# Side-chain changes in a nanobody modelled against a Thermoproteota C2 domain-containing protein

Target, a C2 domain-containing protein from Thermoproteota (possibly a single domain of it): MSPAMSEDVLLLSIEQPVGYQVKELKGLIYASRPISLTVAGLEAELDVILEKLRHDAKKMGANAVLGLRIETRRVVGVGGEWVLLLAYGTAAVIEKEKQA

Starting nanobody (VHH): QVQLVESGGGLVQAGGSLRLSCAASGFTEYIIMMNWFRRAPGKEREFVAAILWRGGRTFYTDSVQGRFTISRDHAKNTVSLQMNSLRPEDTAVYYCAAIGLGTYDLADYWGQGTRVTVSA

Here is the predicted structure of the unmutated complex.
């Protein structure tokens, strides 16, 4: 069984997670990957870029990526058409709020 | 840098089975995903299967779903492709590929390929 290091980083599309407080902001984090798409390959490529984000966030000492956005851009060039996958957000340390 | 070496290719009759193996060496702790691609004579390279290195989630192209199984072995730094119920249209050079952390961003690494021929 693999260590749970990258699995401990929450990837969140929201910027202010309800029930959590932001203890520390680590800054901008992003990953990008130019790919030639087939339908069968996109899910695999998305998981790769997200795993890279988890890995990089952990190295920064973060346990979350907030405001995560995933974008695709069609790029046309000499070698044909490409899709650029881009994911970005704010690496941060979050903790559960104390309940009354 | 990651180096990939495939093995297990050969000649097999339709309906038969083969197991391909790919050994990874070098900076293998930076591998995120291992893949198999194939190139049939006169065709472009196509995706066959992939496995996330740490989590083990698998992906397959439709034409091999249910017949091929990708697996990984962390201790040996290998990925395998069990190919069952082989058909002549599975004839191709099969390439192992890895996606990992390179010098600047994600990088792709490729093996030299292993030939699989499925006879009628």
């Amino acid at each position: 069984m693999s260590p749970a290091m990258s699995e401990d980083v929450l990837l969140l599309s929201i910027e202010q997670p309800v029930g959590y407080q932001v203890k520390e902001l680590k800054g901008l984090i992003y990953a990008s990957r130019p790919i030639s798409l087939t339908v069968a390959g996109l899910e695999a490529e998305l998981d790769v870029i997200l795993e890279k984000l988890r890995h990089d966030a952990k190295k920064m000492g973060a346990n979350a990526v907030l405001g995560l956005r995933i974008e695709t851009r069609r790029v046309v060039g000499v070698g044909g058409e490409w899709v650029l996958l881009l994911a970005y957000g704010t690496a941060a340390v979050i903790e559960k709020e104390k309940q009354a | 840098q990651v180096q990939l070496v495939e093995s297990g290719g050969g000649l097999v009759q339709a309906g038969g089975s083969l197991r391909l193996s790919c050994a990874a060496s070098g900076f293998t702790e930076y591998i995120i995903m291992m893949n198999w691609f194939r190139r049939a004579p006169g065709k472009e390279r196509e995706f066959v299967a992939a496995i996330l290195w740490r989590g083990g989630r698998t992906f397959y192209t439709d034409s091999v779903q249910g017949r091929f199984t990708i697996s990984r072995d962390h201790a040996k730094n290998t990925v395998s492709l069990q190919m069952n119920s082989l058909r002549p249209e599975d004839t191709a050079v099969y390439y192992c590929a890895a996606i990992g952390l390179g010098t600047y961003d994600l990088a792709d690494y490729w093996g030299q390929g292993t030939r699989v021929t499925v006879s009628a």

The site centred on a target helix, where Ala44 and Val48 offered nonpolar surface among acidic Glu43, Asp47 and Glu51, with Lys52 and His55 further along. Target Arg33, on a strand, and Ala40, in a loop, extended the site. Numbering is sequential along each chain and follows no antibody scheme.

All structures were computed rather than measured, so every effect on binding is a prediction. Each mutant was compared with the template, the best design up to that point, and its changes were carried forward only where stated.

## I99Y/L101E

Predicted affinity decreased sharply with I99Y/L101E in CDR3. In the template, binder Ile99 lay against target Arg33 and Val48, and binder Leu101 against target Lys52 and His55. The mutant could not be placed reliably. A bulky ring or a new charge may have disrupted this packing, but their effects were not separated.

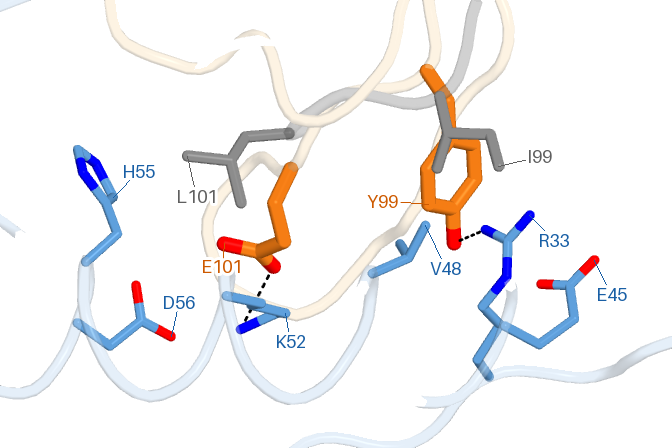
I99Y/L101E, with old side chains in gray, new ones in orange, and target residues including Arg33, Val48, Lys52 and His55 in blue. In every panel, a dashed line is a polar contact in that particular model; the text counts only contacts that most of the models share.

## Y30S/M33D

The CDR1 mutant Y30S/M33D was expected to be a weaker binder. Binder Tyr30 had made no consistent contact, whereas Met33 had covered target Ala44 and Val48. No dependable binding geometry emerged. Burying a carboxylate against that nonpolar patch would plausibly be costly, although the serine may also have contributed.

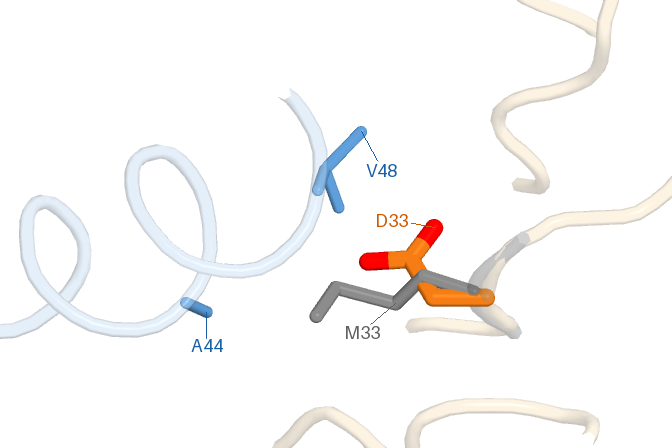
M33D with target Ala44 and Val48.

## R54N

With R54N in CDR2, the modelled interface improved, and this mutant became the template. Binder Arg54 had formed a hydrogen bond to target Ser6 and a salt bridge with target Glu51; asparagine only grazed both. Binder Arg57 also lost its salt bridge to target Glu43. These losses do not explain the gain.

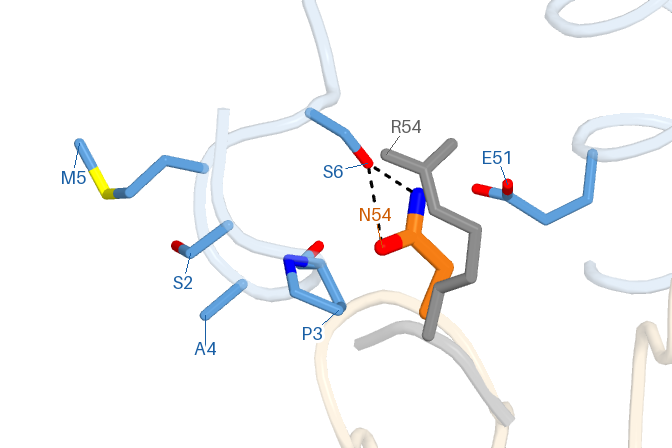
R54N with target Glu51 and the segment from Ser2 to Ser6.

## L106N

L106N, in CDR3, decreased predicted affinity. The leucine had rested on target Arg33, Val48 and Lys52, but asparagine merely brushed Arg33. The nanobody shifted, and its Arg57 regained the bridge to target Glu43. A short polar amide was probably a poor partner for valine and the aliphatic stems of arginine and lysine.

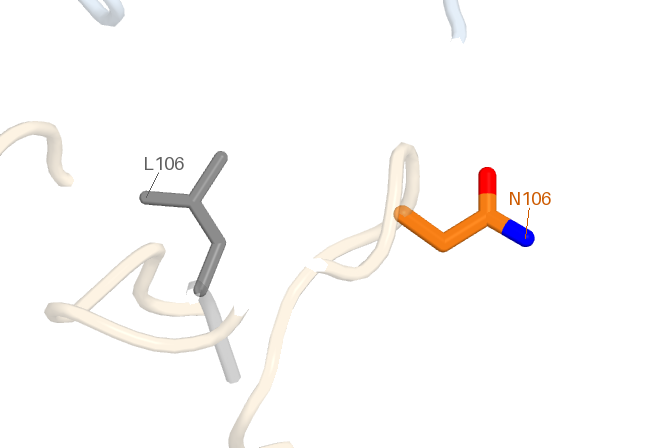
L106N, with the previous binder superimposed on the new pose.

## L106F

L106F left predicted affinity essentially unchanged and was not retained. Phenylalanine kept the leucine's contacts with target Arg33, Val48 and Lys52 and also reached Ile49. The position apparently had room for an aromatic ring, although the added contact brought no clear benefit.

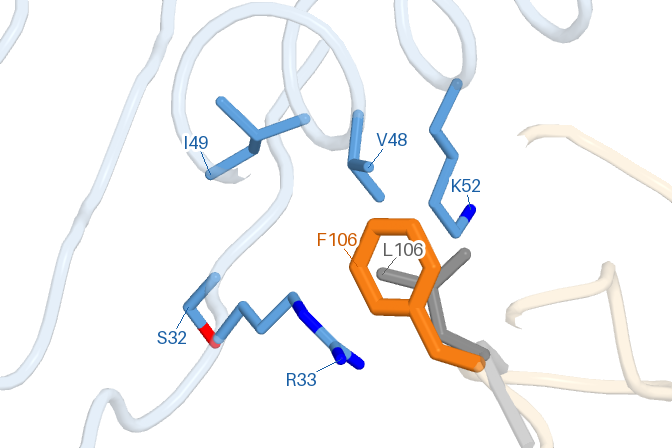
L106F with target Ser32, Arg33, Val48, Ile49 and Lys52.

## L101I/L106W

The L101I/L106W mutant was expected to be a stronger binder, and both changes joined R54N in the template. Binder Ile101 lay against target Lys52 and His55, as leucine had. Binder Trp106 contacted target Arg33, Val48, Ile49 and Lys52 and hydrogen-bonded to the backbone of Ser32. Elsewhere, binder Arg57 recovered its bridge to target Glu43, while binder Phe59 parted from target Asp47.

Tryptophan combines a broad nonpolar face with a hydrogen-bond donor that phenylalanine lacks. This could account for the gain, but neither change was tested alone.

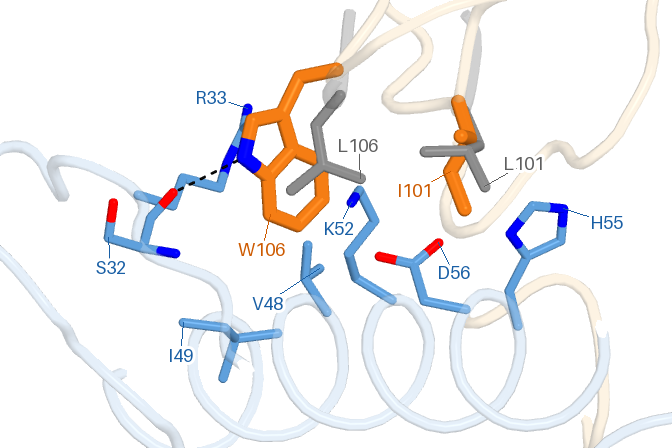
L101I/L106W with target residues including Ser32, Arg33, Val48, Ile49, Lys52 and His55.

## I32Q/R57H

The modelled interface deteriorated severely with I32Q/R57H. In CDR1, Ile32 had contacted target Val48, Glu51 and Lys52; in CDR2, Arg57 had paired with target Glu43 and Asp47. The mutant's placement was uncertain. Glutamine made a packing residue polar, and histidine is shorter than arginine and mostly neutral, so either could have been responsible.

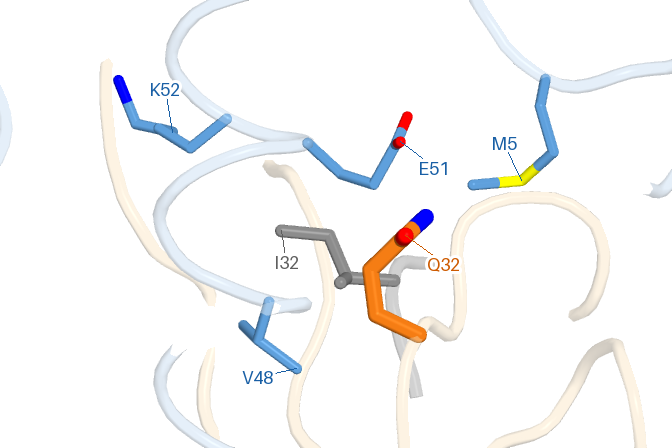
I32Q with target Met5, Val48, Glu51 and Lys52.

## I101H

I101H produced a large decrease in predicted affinity. Histidine still met target Lys52 and His55, but binder Tyr30 lost contact with that target histidine, and binder Asp108 lost its salt bridge to target Arg33. New packing of binder Leu52 and Phe59 on target Glu51 and Asp47, respectively, did not compensate. Exchanging an aliphatic side chain for a polar ring may have unsettled the surrounding loops.

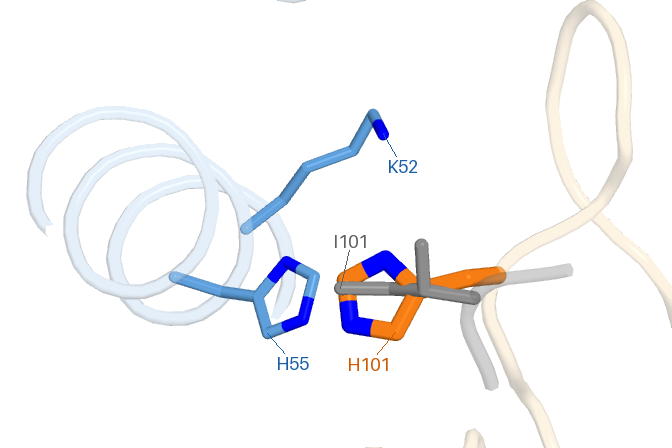
I101H with target Lys52 and His55.

## G55L/I101D

G55L/I101D was expected to give a much weaker binder. In CDR2, Gly55 had lacked a stable contact, and leucine only skimmed target Glu51 and Arg54. Binder Asp101 kept the isoleucine's partners, adding a salt bridge to target Lys52 and a hydrogen bond to target His55. However, it sat near target Asp56, and binder Asp108 again lost target Arg33. Repulsion and the cost of desolvating a carboxylate may have outweighed the new bonds.

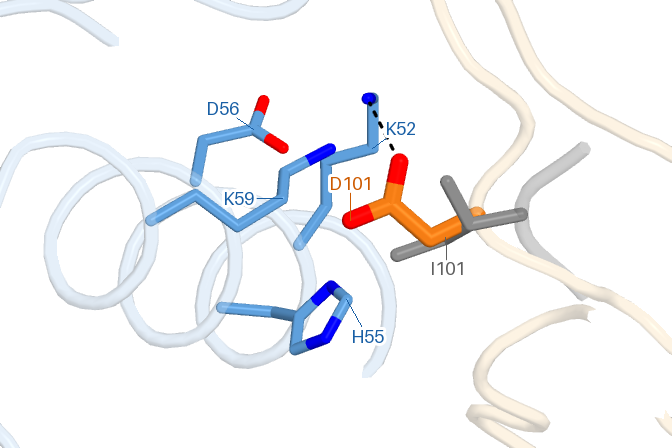
I101D with target Lys52, His55, Asp56 and Lys59.

## M33I/I101D

Predicted affinity also decreased steeply with M33I/I101D. Binder Ile33 retained target Val48 but not Ala44. Binder Asp101 bridged to target Lys52 and Lys59 and hydrogen-bonded to His55, still close to the like charge of Asp56. Binder Tyr30, Ile99 and Asp108 lost their respective contacts with target His55, Val48 and Arg33. Although aspartate was never tested alone, both mutants suggested that added salt bridges could not replace aliphatic packing here.

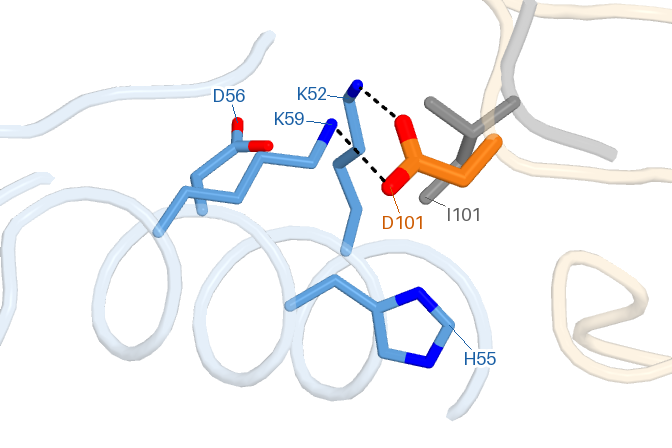
I101D beside target Lys52, His55, Asp56 and Lys59.

## Y30H/D108A

With Y30H/D108A, the modelled interface deteriorated. Binder Tyr30 had leaned on target His55, which the smaller histidine scarcely reached. Alanine at CDR3 position 108 removed the salt bridge to target Arg33, while binder Leu52 gained contact with target Glu51. Either the reduced packing or the missing charge pair could explain the result.

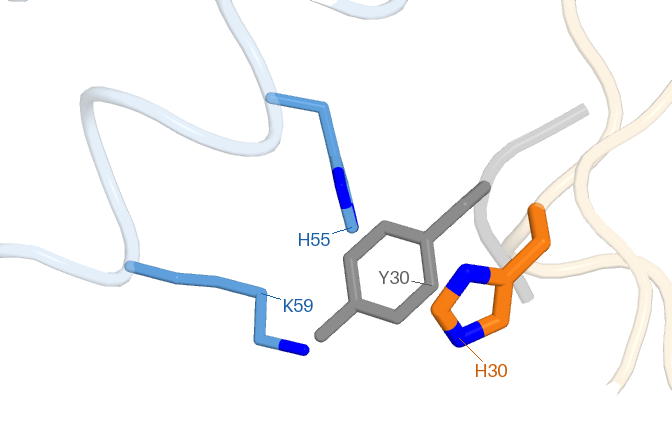
Y30H with target His55 and Lys59.

## I99V/D108P

I99V/D108P greatly decreased predicted affinity. Binder Ile99 had lain against target Arg33 and Val48, with binder Asp108 pairing with the same arginine, and the mutant yielded no trustworthy complex. Valine has less reach, while proline removes the charge and restricts the backbone, so both may have loosened the hold of CDR3.

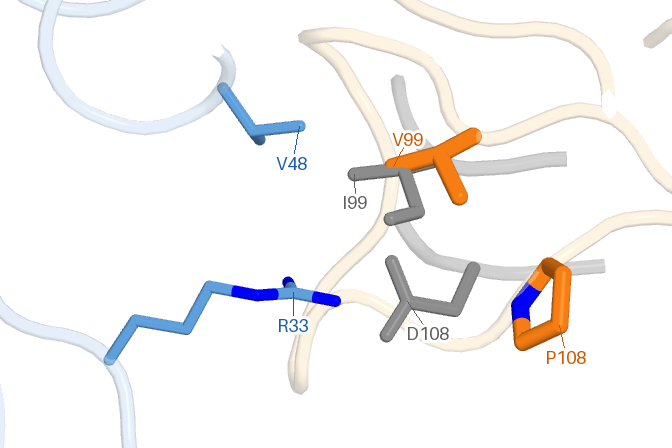
I99V/D108P with target Arg33 and Val48.

## L52R/N54R

Predicted affinity increased with L52R/N54R, which became the template and restored the starting residue at position 54. Where binder Leu52 had simply touched target Asp47, arginine formed salt bridges with Asp47 and Glu51, despite lying near the target's own Arg54. Binder position 54 exchanged a marginal contact with target Glu51 for one with Glu7. Binder Tyr30 gained a hydrogen bond to target Glu51, and binder Met33 and Phe47 reached target Asp47 and Gly41, respectively.

Charge complementarity with the acidic side of the helix is a reasonable explanation, although the paired changes cannot be credited separately.

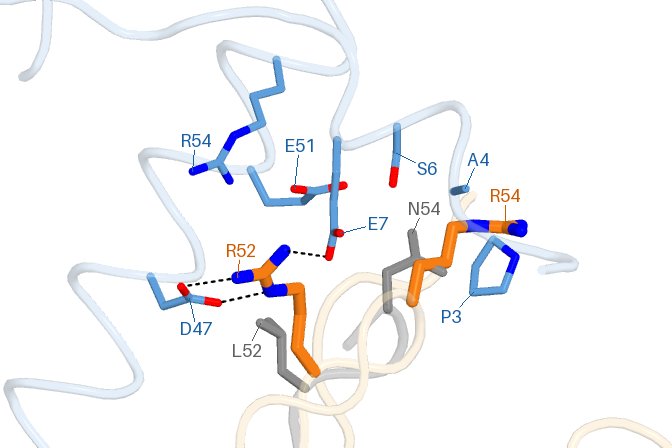
L52R/N54R with target residues including Glu7, Asp47, Glu51 and Arg54.

## R52K

The R52K mutant was expected to be a weaker binder. Lysine preserved the bridges to target Asp47 and Glu51 and remained near target Arg54, but binder Met33 lost contact with Asp47. Positive charge alone therefore seemed insufficient; the broad, planar guanidinium of arginine may span the carboxylates better.

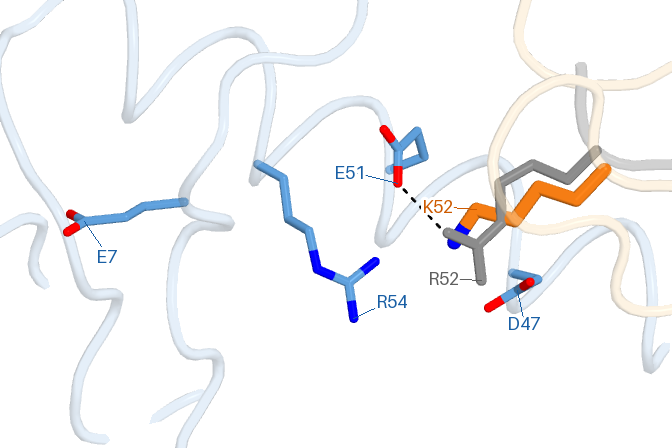
R52K with target Glu7, Asp47, Glu51 and Arg54.

## R52N

R52N likewise decreased predicted affinity. Asparagine replaced the salt bridges to target Asp47 and Glu51 with hydrogen bonds. Binder Arg54 now paired with Glu51 but approached target Arg54, while binder Tyr30 lost its bond to Glu51 and binder Phe47 left target Ala44. Together with R52K, this suggested that both the charge and the shape of arginine mattered.

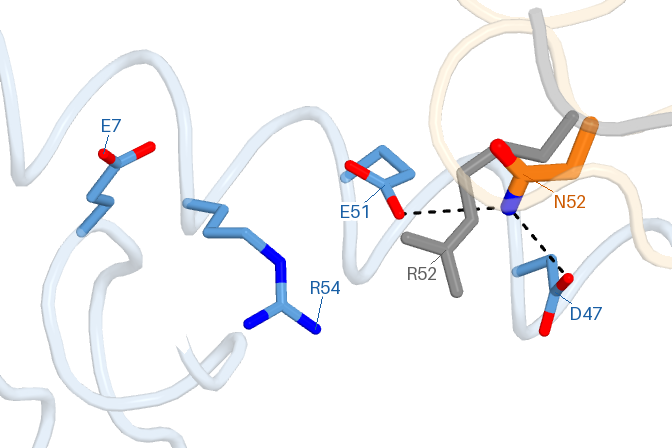
R52N with target Glu7, Asp47, Glu51 and Arg54.

## I99E

The modelled interface deteriorated markedly with I99E. No reliable arrangement was found to replace the isoleucine's packing against target Arg33 and Val48. Although glutamate could in principle pair with that arginine, its charge was probably ill suited to a position beside target Val48 and near Glu45.

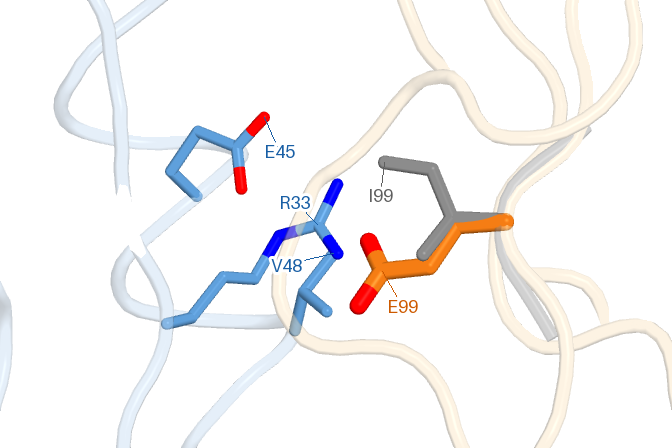
I99E superimposed on the earlier design's pose, with target Arg33, Glu45 and Val48.

## F59L

F59L, in CDR2, was expected to yield a far weaker binder. Phenylalanine had spanned target Glu43, Ala44 and Asp47, whereas leucine reached only Ala44. Binder Ile32, Met33 and Phe47 also lost target Lys52, Asp47 and Gly41, respectively. Binder Tyr30 gained packing against target Glu51, and binder Arg54 a bridge to target Asp8. The flat ring seemed to seat the nanobody in a way that hydrophobicity alone could not.

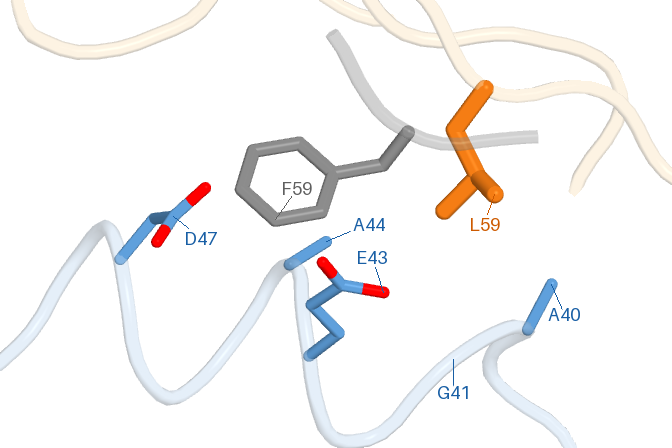
F59L with target Ala40, Gly41, Glu43, Ala44 and Asp47.

## F59R

Predicted affinity decreased with F59R. Arginine did not pair with the acidic residues the ring had covered, making only glancing contact with target Ala40 and Gly41 as the nanobody moved. The surrounding losses and gains seen with F59L recurred, and binder Arg54 additionally bridged to target Glu51. This again pointed to a preference for the ring.

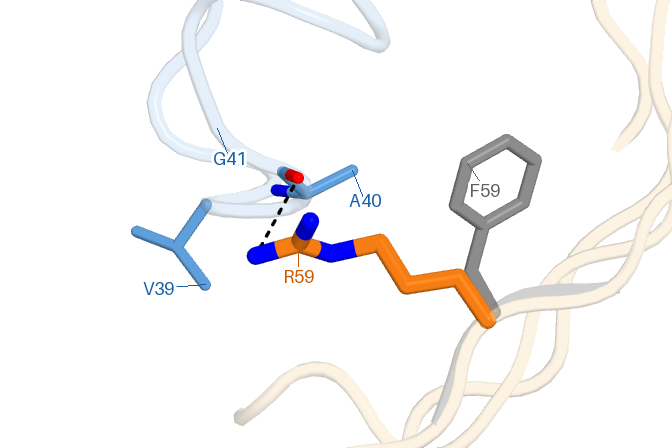
F59R with target Val39, Ala40 and Gly41, the previous binder superimposed on the new pose.

## I99L

With I99L, the modelled interface deteriorated. Isoleucine's packing against target Arg33 and Val48 gave way to faint contacts with those residues and Glu45. Binder Ile32 lost target Lys52 and binder Arg57 lost its bridge to target Asp47, although binder Tyr30 gained packing on target Glu51. Since leucine and isoleucine are isomers, side-chain shape probably made the difference.

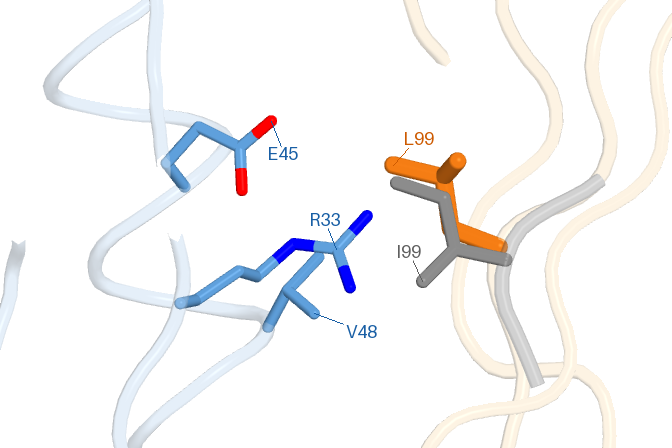
I99L with target Arg33, Glu45 and Val48.

## The final design and the preferences of the site

The best design was the template established by L52R/N54R: QVQLVESGGGLVQAGGSLRLSCAASGFTEYIIMMNWFRRAPGKEREFVAAIRWRGGRTFYTDSVQGRFTISRDHAKNTVSLQMNSLRPEDTAVYYCAAIGIGTYDWADYWGQGTRVTVSA

It differed from the start by L52R/L101I/L106W and was expected to be a much stronger binder, although its interface was modelled with only moderate confidence.

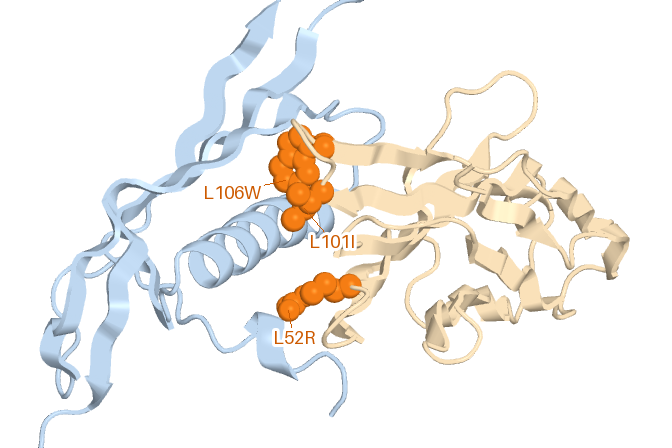
The whole final complex, with the target in pale blue, the binder in pale orange and side chains that differ from the start as orange spheres.

The predictions favored a binder that covered the target helix with closely fitting nonpolar side chains. Binder Ile32, Met33, Ile99 and Trp106 surrounded target Val48, and binder Ile101 lay against target Lys52 and His55. Position 99 did best with isoleucine, 101 with an aliphatic residue, and 106 with a large hydrophobic one, tryptophan also bonding to the target backbone at Ser32. Position 59 favored an aromatic ring over target Ala44, while framework Phe37 and Phe47 engaged the target loop from Val39 to Gly41.

Around this core, the predictions favored complementary charges: binder Arg52 against target Asp47 and Glu51, binder Arg57 against target Asp47, and binder Asp108 against target Arg33. Support for binder positions 32, 33, 57 and 108 came only from contacts and paired changes, and the framework residues were never varied.

The models argued against polar or charged residues at the packing positions, even where new salt bridges formed, and against the seemingly conservative changes R52K, F59L and I99L, which kept the charge or hydrophobicity but altered the shape.